# Designing a nanobody against a Microcoleaceae helix-turn-helix protein

The target is a putative helix-turn-helix protein from Microcoleaceae, possibly just one domain of it. The binding site spans a helix near its N-terminus, a short strand near its C-terminus and neighbouring loops.

Target sequence: MIEEENNQEVRRTTLSRQLREKAGLTREQLAAIIGDIAVSTLARWENNGVEPSMTRQQWHNFCRAVGVNFEDLPMVLSEKVLVA

Starting nanobody: QVQLQESGGGSVQAGGSLTLSCAASGYNYRLLSVGWFRQAPGKENEGVAAITTFLGIPTYADSVKGRFTISRDNAKDTVYLRMNSLKPEDTAIYYCASLALDRSTGRESVYWGQGTQVTVSS

Predicted structure:
């Protein structure tokens, strides 16, 4: 943290980025596993607060890659979480 | 909307342990994540540990990895920071912060506790 005042910014990330990083995957690796998706699209999900939109097959691939069951995903992956 | 109450601070000798608690309360909110931050005299505020409410995914500052454990009580809106092998450089005011969604507006906000002092003497 750089700010000393109570207005200081905390580091945050999106749930989508946190899931990818927990799985130990680069954006390139995840994009390849998902299939038919640009690396820049993942970057927009992670950095610009864009909610992921994928086909059914792509969601299946995503869930396997990041190690979660589809039914256990939060309903909004663009939501932010705090990072230490 | 969300109030955070820290507890568990105090004084301990180097090598000792403390557990901090952060209890969230309020109305019409959904916790997204909770974190611990600390500020030592003459230093900038730094992140210590954070945990998501989804899947309980923790992150840690490098300086505390292997010594501190963040955890969440699923039955309560309470997050714990178990601090082991404490060092004098861990001396700081520790603040709990939460990122929470206001259910009525759909907007996310960061809420801070008042802080709790941890002092580690050599």
């Amino acid at each position: 943290m750089i700010e000393e005042e109570n207005n200081q910014e905390v580091r945050r990330t999106t749930l989508s980025r946190q899931l990818r990083e927990k799985a130990g995957l680069t954006r390139e690796q995840l994009a390849a596993i998902i299939g038919d998706i640009a690396v820049s699209t993942l970057a927009r999900w992670e950095n610009n607060g864009v909610e992921p939109s994928m086909t059914r097959q792509q969601w299946h691939n995503f869930c396997r890659a990041v190690g979660v069951n589809f039914e256990d995903l939060p309903m909004v992956l663009s939501e932010k979480v705090l990072v230490a | 909307q969300v109030q955070l109450q820290e507890s568990g601070g105090g004084s301990v000798q180097a090598g000792g342990s403390l557990t901090l608690s952060c209890a969230a309360s309020g109305y019409n909110y959904r916790l997204l994540s909770v974190g611990w931050f600390r500020q030592a005299p003459g230093k900038e505020n730094e992140g210590v540990a954070a945990i998501t409410t989804f899947l309980g995914i923790p992150t840690y500052a490098d300086s505390v990895k292997g010594r501190f454990t963040i955890s969440r009580d699923n039955a309560k809106d309470t997050v714990y920071l178990r601090m082991n092998s404490l060092k004098p450089e861990d001396t700081a005011i520790y603040y709990c912060a939460s990122l929470a969604l206001d259910r009525s507006t759909g907007r996310e906000s960061v809420y801070w506790g008042q802080g709790t002092q941890v002092t580690v003497s050599s």

All structures and outcomes here are computed predictions, untested by experiment. Nanobody residues are numbered sequentially rather than by an antibody scheme. Each mutant is built on, and compared with, the baseline: the best design so far.

## S33R

What is the call on S33R: keep, cut or indifferent? Cut; predicted binding worsens. The binder's Ser33, in CDR1, rests against target Val81 and Leu82 and hydrogen-bonds to the Leu82 backbone. With arginine, no reliable bound arrangement emerges, perhaps because the long, charged side chain cannot fit so close to the strand.

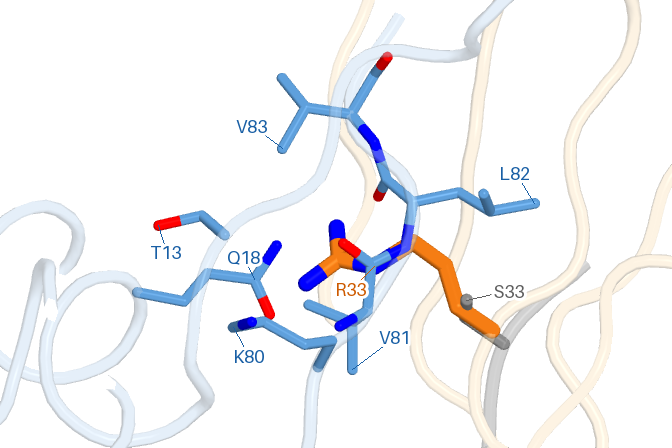
S33R overlaid on the earlier design's pose near target Val81 and Leu82, with the old side chain gray, the new one orange and target residues blue. In every panel, a dashed line is a polar contact in that particular model; the description keeps to bonds found in a majority of the models.

## L99Q

Does L99Q sacrifice binding strength? No, predicted strength improves. In CDR3, Leu99 lies against target Lys80, Val81 and Leu82. Glutamine still touches Leu82 and adds hydrogen bonds to the backbone of Lys80 and Leu82, while binder Asn45 meets target Glu9. An amide probably suits the strand's exposed backbone, which leucine's side chain cannot hydrogen-bond to. L99Q joins the baseline.

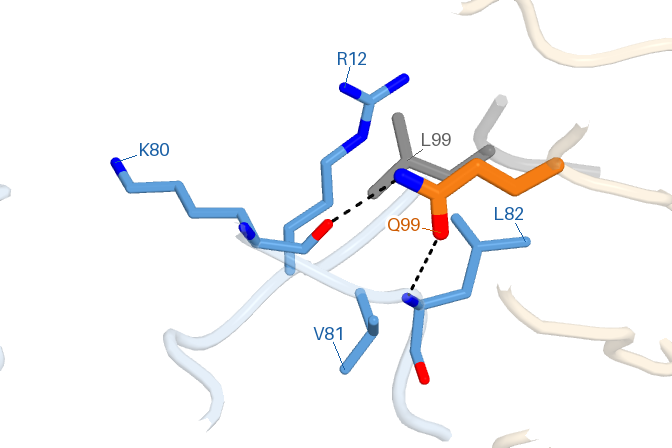
L99Q beside target Lys80, Val81 and Leu82.

## S33D

Does binding survive S33D intact? No, it is predicted to weaken sharply. Ser33 touches target Val81 and bonds to the Leu82 backbone, whereas the aspartate mutant cannot be placed with confidence. Both charges have now fared poorly here, suggesting a need for something small and neutral.

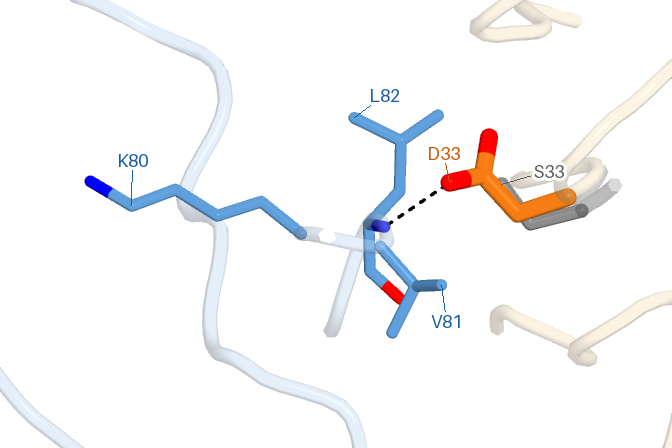
S33D near target Lys80, Val81 and Leu82.

## R30L

Is binding lost with R30L? Yes, predicted binding declines steeply, leaving no dependable model of the complex. Arg30, in CDR1, forms a salt bridge with target Glu79 in the starting design but only grazes it in the baseline. So faint a contact does not explain the drop.

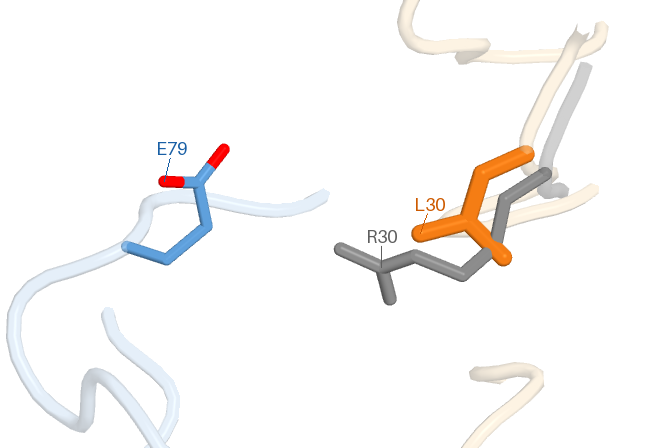
R30L and target Glu79.

## L32Y

How does L32Y fare against the baseline? It fares worse in the prediction. Tyrosine leans on target Glu79, just as Leu32 does in CDR1. Elsewhere, binder Leu55 reaches target Leu19 and Gln99 touches target Lys80, but Gln99 loses both backbone hydrogen bonds and Asn45 leaves target Glu9. The ring may nudge the binder out of line with the strand.

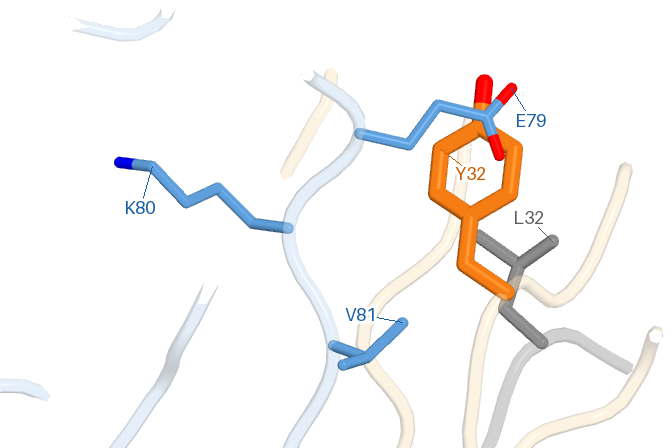
L32Y beside target Glu79, Lys80 and Val81.

## L32K + T59M

Is it true that L32K + T59M leaves binding unaffected? No, predicted binding drops sharply. In the baseline, Leu32 touches target Glu79, while Thr59 in CDR2 rests on target Val83 and hydrogen-bonds to the Ala84 backbone. The mutant has no trustworthy pose, and this pair alone cannot show which replacement is responsible.

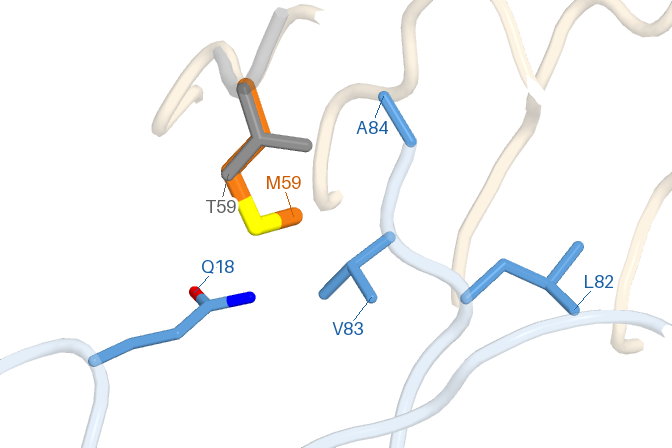
T59M near target Leu82, Val83 and Ala84.

## L32K

Keep, cut or indifferent on L32K alone? Keep; predicted binding improves. Lysine preserves leucine's contact with target Glu79 and adds a salt bridge, the likely source of the gain. Binder Phe37 and Gln99 pick up target Leu82 and Val81 respectively, while Ser33 leaves Val81 and Asn45 leaves Glu9.

L32K joins the baseline. This points to T59M as the problem in the previous pair, plausibly because methionine lacks threonine's hydroxyl.

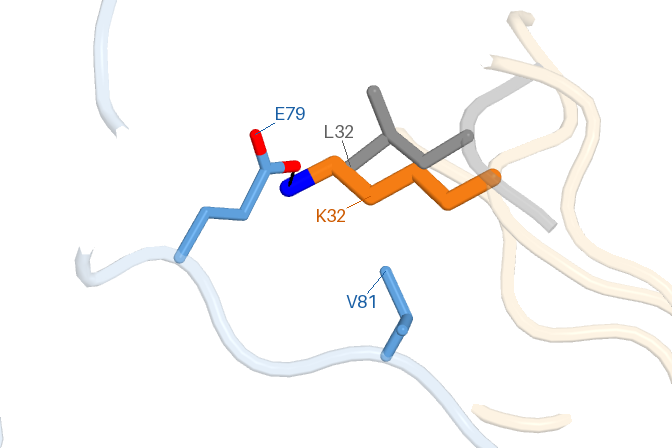
L32K beside target Glu79 and Val81.

## Q99H + S109R

Does Q99H + S109R cost binding strength? Yes, predicted strength falls greatly. Histidine keeps Gln99's bond to the target's Lys80 backbone but loses the one to Leu82. Also in CDR3, Ser109 has no lasting contact, and arginine only brushes target Glu3, Glu4 and Glu5. Binder Phe37 leaves target Leu82, while Ser33 regains Val81. The missing hydrogen bond may matter, but the replacements are not tested separately.

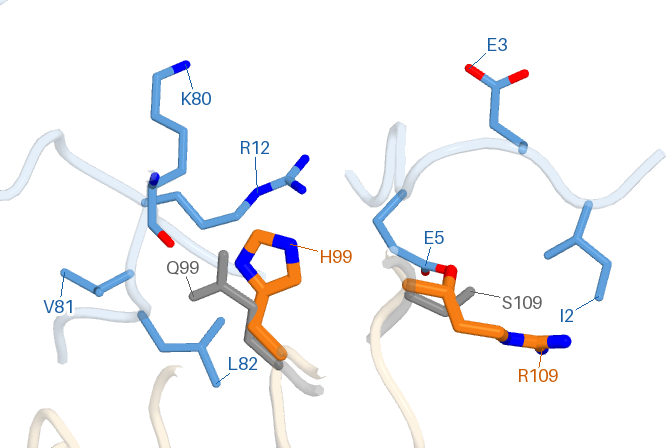
Q99H + S109R with target Glu3, Glu5, Lys80 and Leu82.

## T59W + Q99E

Does binding come through T59W + Q99E intact? No, predicted binding is far weaker, with no convincing pose. Thr59 bonds to the target's backbone at Ala84, and Gln99 at Lys80 and Leu82. Tryptophan swaps a small hydroxyl side chain for a bulky ring, and glutamate cannot donate hydrogen bonds as glutamine does. Either could be responsible.

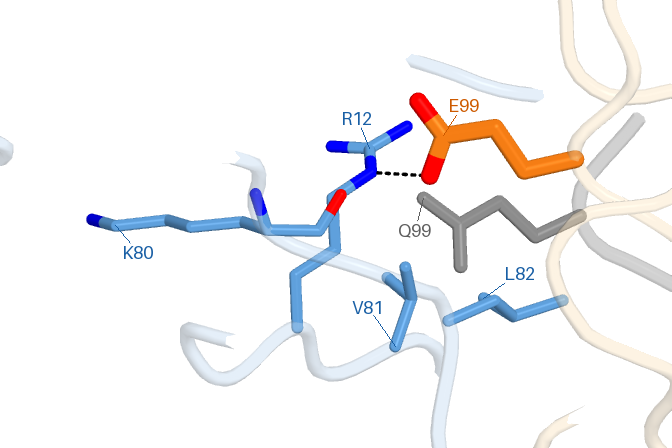
Q99E near target Arg12, Lys80 and Leu82.

## V34L + L55F

Is binding lost with V34L + L55F? Yes, it is predicted to decline. Val34 in CDR1 skims target Leu82, while leucine makes no consistent contact. Leu55 in CDR2 skims target Leu19 and Val68; phenylalanine presses against both, plus Asp72 and Pro74. Binder Glu44 also nears target Glu9, a potential repulsion. The extra packing brings no net benefit, and the cause is unresolved.

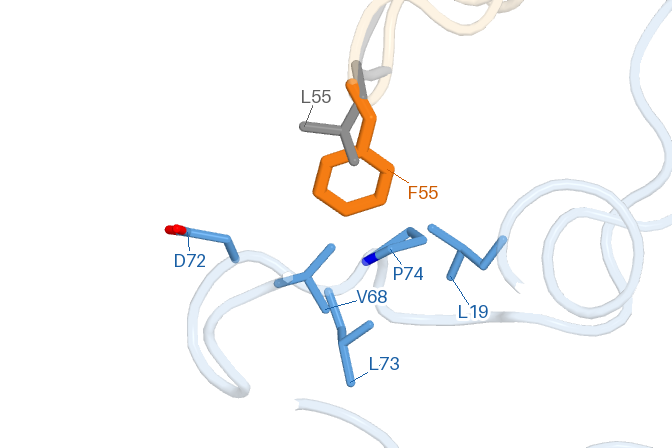
L55F among target Leu19, Val68, Asp72 and Pro74.

## I57Y

How does I57Y compare with the baseline? Predicted binding is about equal. Ile57 in CDR2 lies on Gln18 and Lys22 of the target helix, and tyrosine extends this to Glu21. Binder Thr52 gains a hydrogen bond to Gln18, while Leu55 touches Gln18 and bonds through its backbone to Lys22. These additions yield no clear advantage, so the baseline stands.

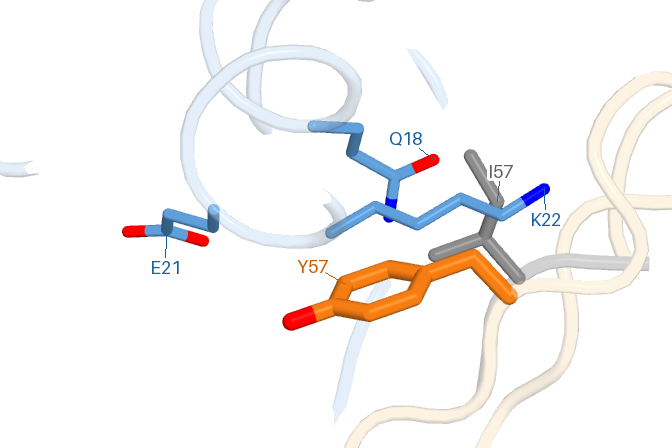
I57Y beside target Gln18, Glu21 and Lys22.

## T52N

Would T52N leave binding unaffected? No, predicted binding rises. Asparagine retains this CDR2 position's contact with target Val81 and adds a hydrogen bond to Gln18. Its longer reach plausibly links the target's strand and helix. Binder Phe54 trades target Leu73 for Leu15 and Glu79, and Ser33 regains Val81, while Phe37 leaves Leu82 and Gln99 leaves Val81. T52N joins the baseline.

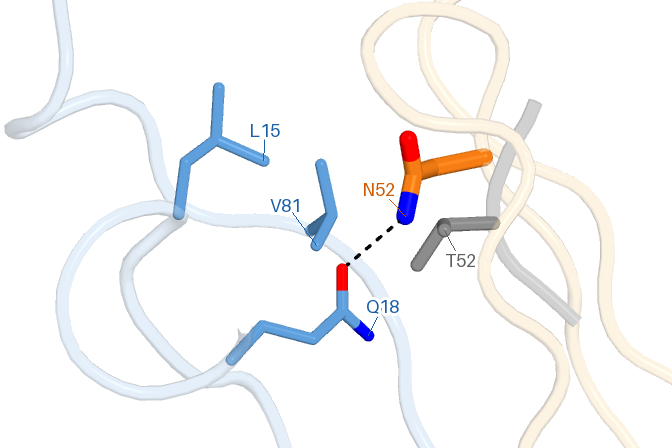
T52N with target Leu15, Gln18 and Val81.

## R30K + E108Y

What is the call on R30K + E108Y? Cut; predicted binding is much worse. Arg30 grazes target Glu79, but lysine holds no stable contact. Glu108 in CDR3 sits near the same Glu79, and tyrosine removes that like-charge pairing while hardly touching it. Binder Leu55 loses target Leu15. These small changes do not account for the large decline.

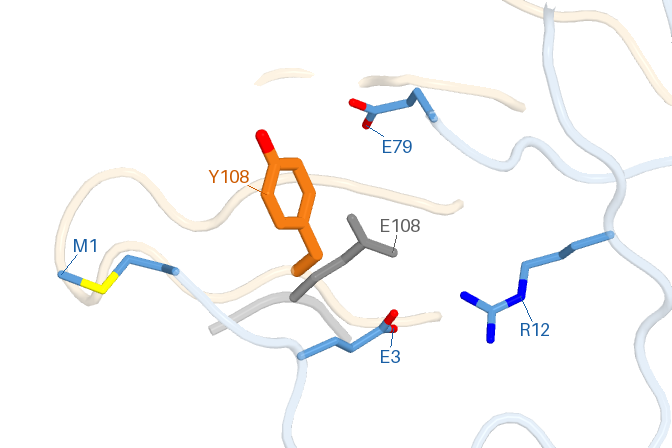
E108Y near target Arg12 and Glu79.

## K32L + L55F

Does K32L + L55F sacrifice binding strength? Yes, a great deal of predicted strength. Leucine gives up Lys32's salt bridge and only brushes target Glu79 and Val81. Phenylalanine keeps Leu55's contacts with target Leu19 and Pro74 but exchanges Leu15 for Val68. Losing the salt bridge probably contributes, given the earlier L32K result, though L55F may share the blame.

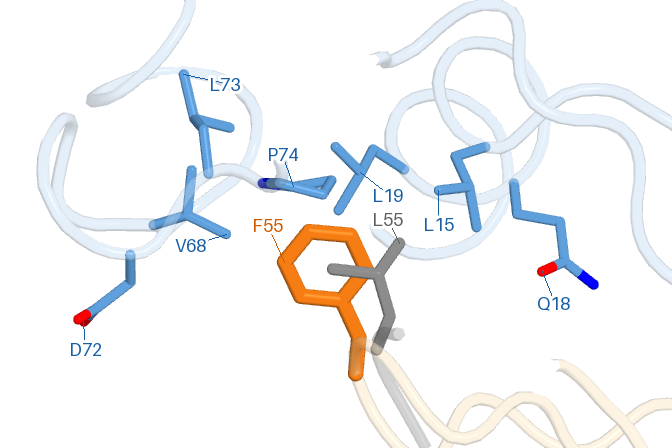
L55F among target Leu15, Leu19, Val68 and Pro74.

## V110L

Does binding survive V110L intact? Yes, predicted binding is essentially unchanged. Val110 in CDR3 lightly touches target Arg12 and Leu82, while leucine settles against Val10 and Leu82. The fuller hydrophobic contact offers no evident benefit, and the baseline keeps valine.

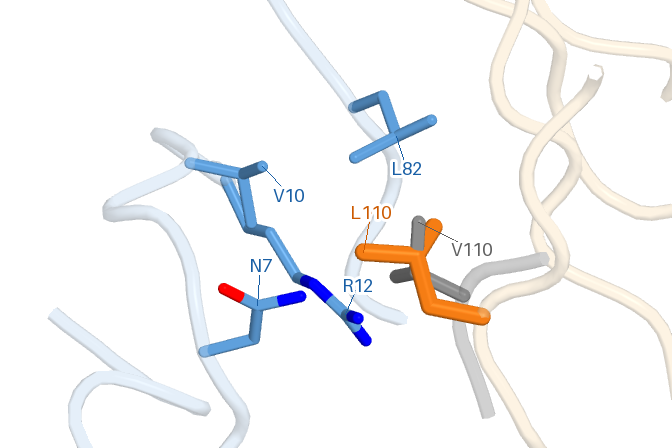
V110L beside target Val10, Arg12 and Leu82.

## G35A + I57Y

Is binding lost with G35A + I57Y? No, predicted binding improves. Gly35 in CDR1 scarcely reaches target Leu82, whereas alanine's methyl group sits against it, and binder Ala50 loses its contact there. Tyr57 keeps isoleucine's contacts with target Gln18 and Lys22 and adds Leu19.

Alanine may fill a small gap. However, I57Y was neutral only on an earlier baseline lacking T52N, so neither replacement can take sole credit. Both are kept.

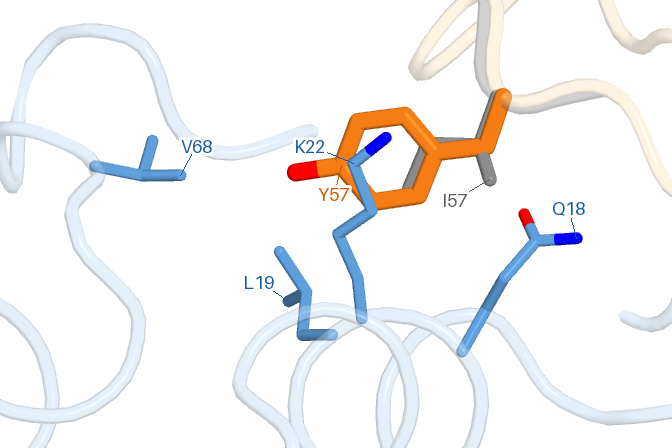
I57Y beside target Gln18, Leu19 and Lys22.

## What this target wants from a binder

The best design carries L32K + G35A + T52N + I57Y + L99Q. Its interface is modelled with confidence, and its predicted binding is far better than the starting nanobody's.

Final sequence: QVQLQESGGGSVQAGGSLTLSCAASGYNYRLKSVAWFRQAPGKENEGVAAINTFLGYPTYADSVKGRFTISRDNAKDTVYLRMNSLKPEDTAIYYCASQALDRSTGRESVYWGQGTQVTVSS

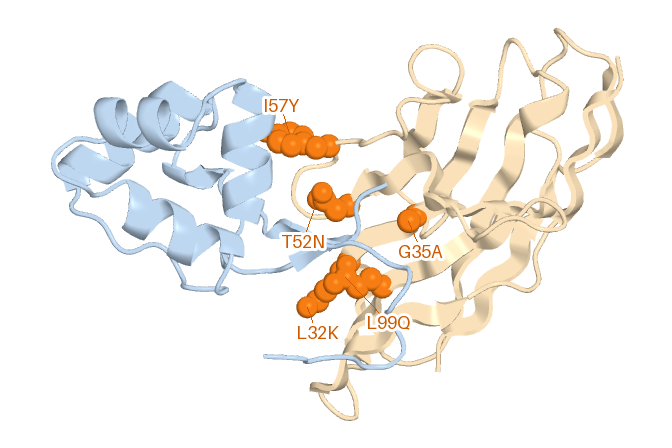
The final complex, with the target pale blue, the binder pale orange and side chains that differ from the start as orange spheres.

Along the target's C-terminal strand and adjoining loops, the predictions favor neutral hydrogen-bonding side chains: binder Ser33 for the Leu82 backbone, Thr59 for Ala84 and Gln99 for Lys80. They also favor a positive Lys32 opposite target Glu79, and the amide of Asn52 reaching target Gln18.

Hydrophobic packing completes the modelled interface. Binder Ala35 meets target Leu82, Phe54 and Leu55 cover Leu15 and Pro74, and Tyr57 lies along the helix. Framework Phe37 and Trp112 rest on target Val10.

The predictions disfavor charged residues at binder position 33, tyrosine at 32, methionine at 59 and leucine in place of Arg30. Histidine or glutamate at 99, tryptophan at 59 and phenylalanine at 55 are suspect, though each appears only in pairs. Added bulk alone is no dependable gain: the single replacements that improve predicted binding each add a hydrogen bond or salt bridge.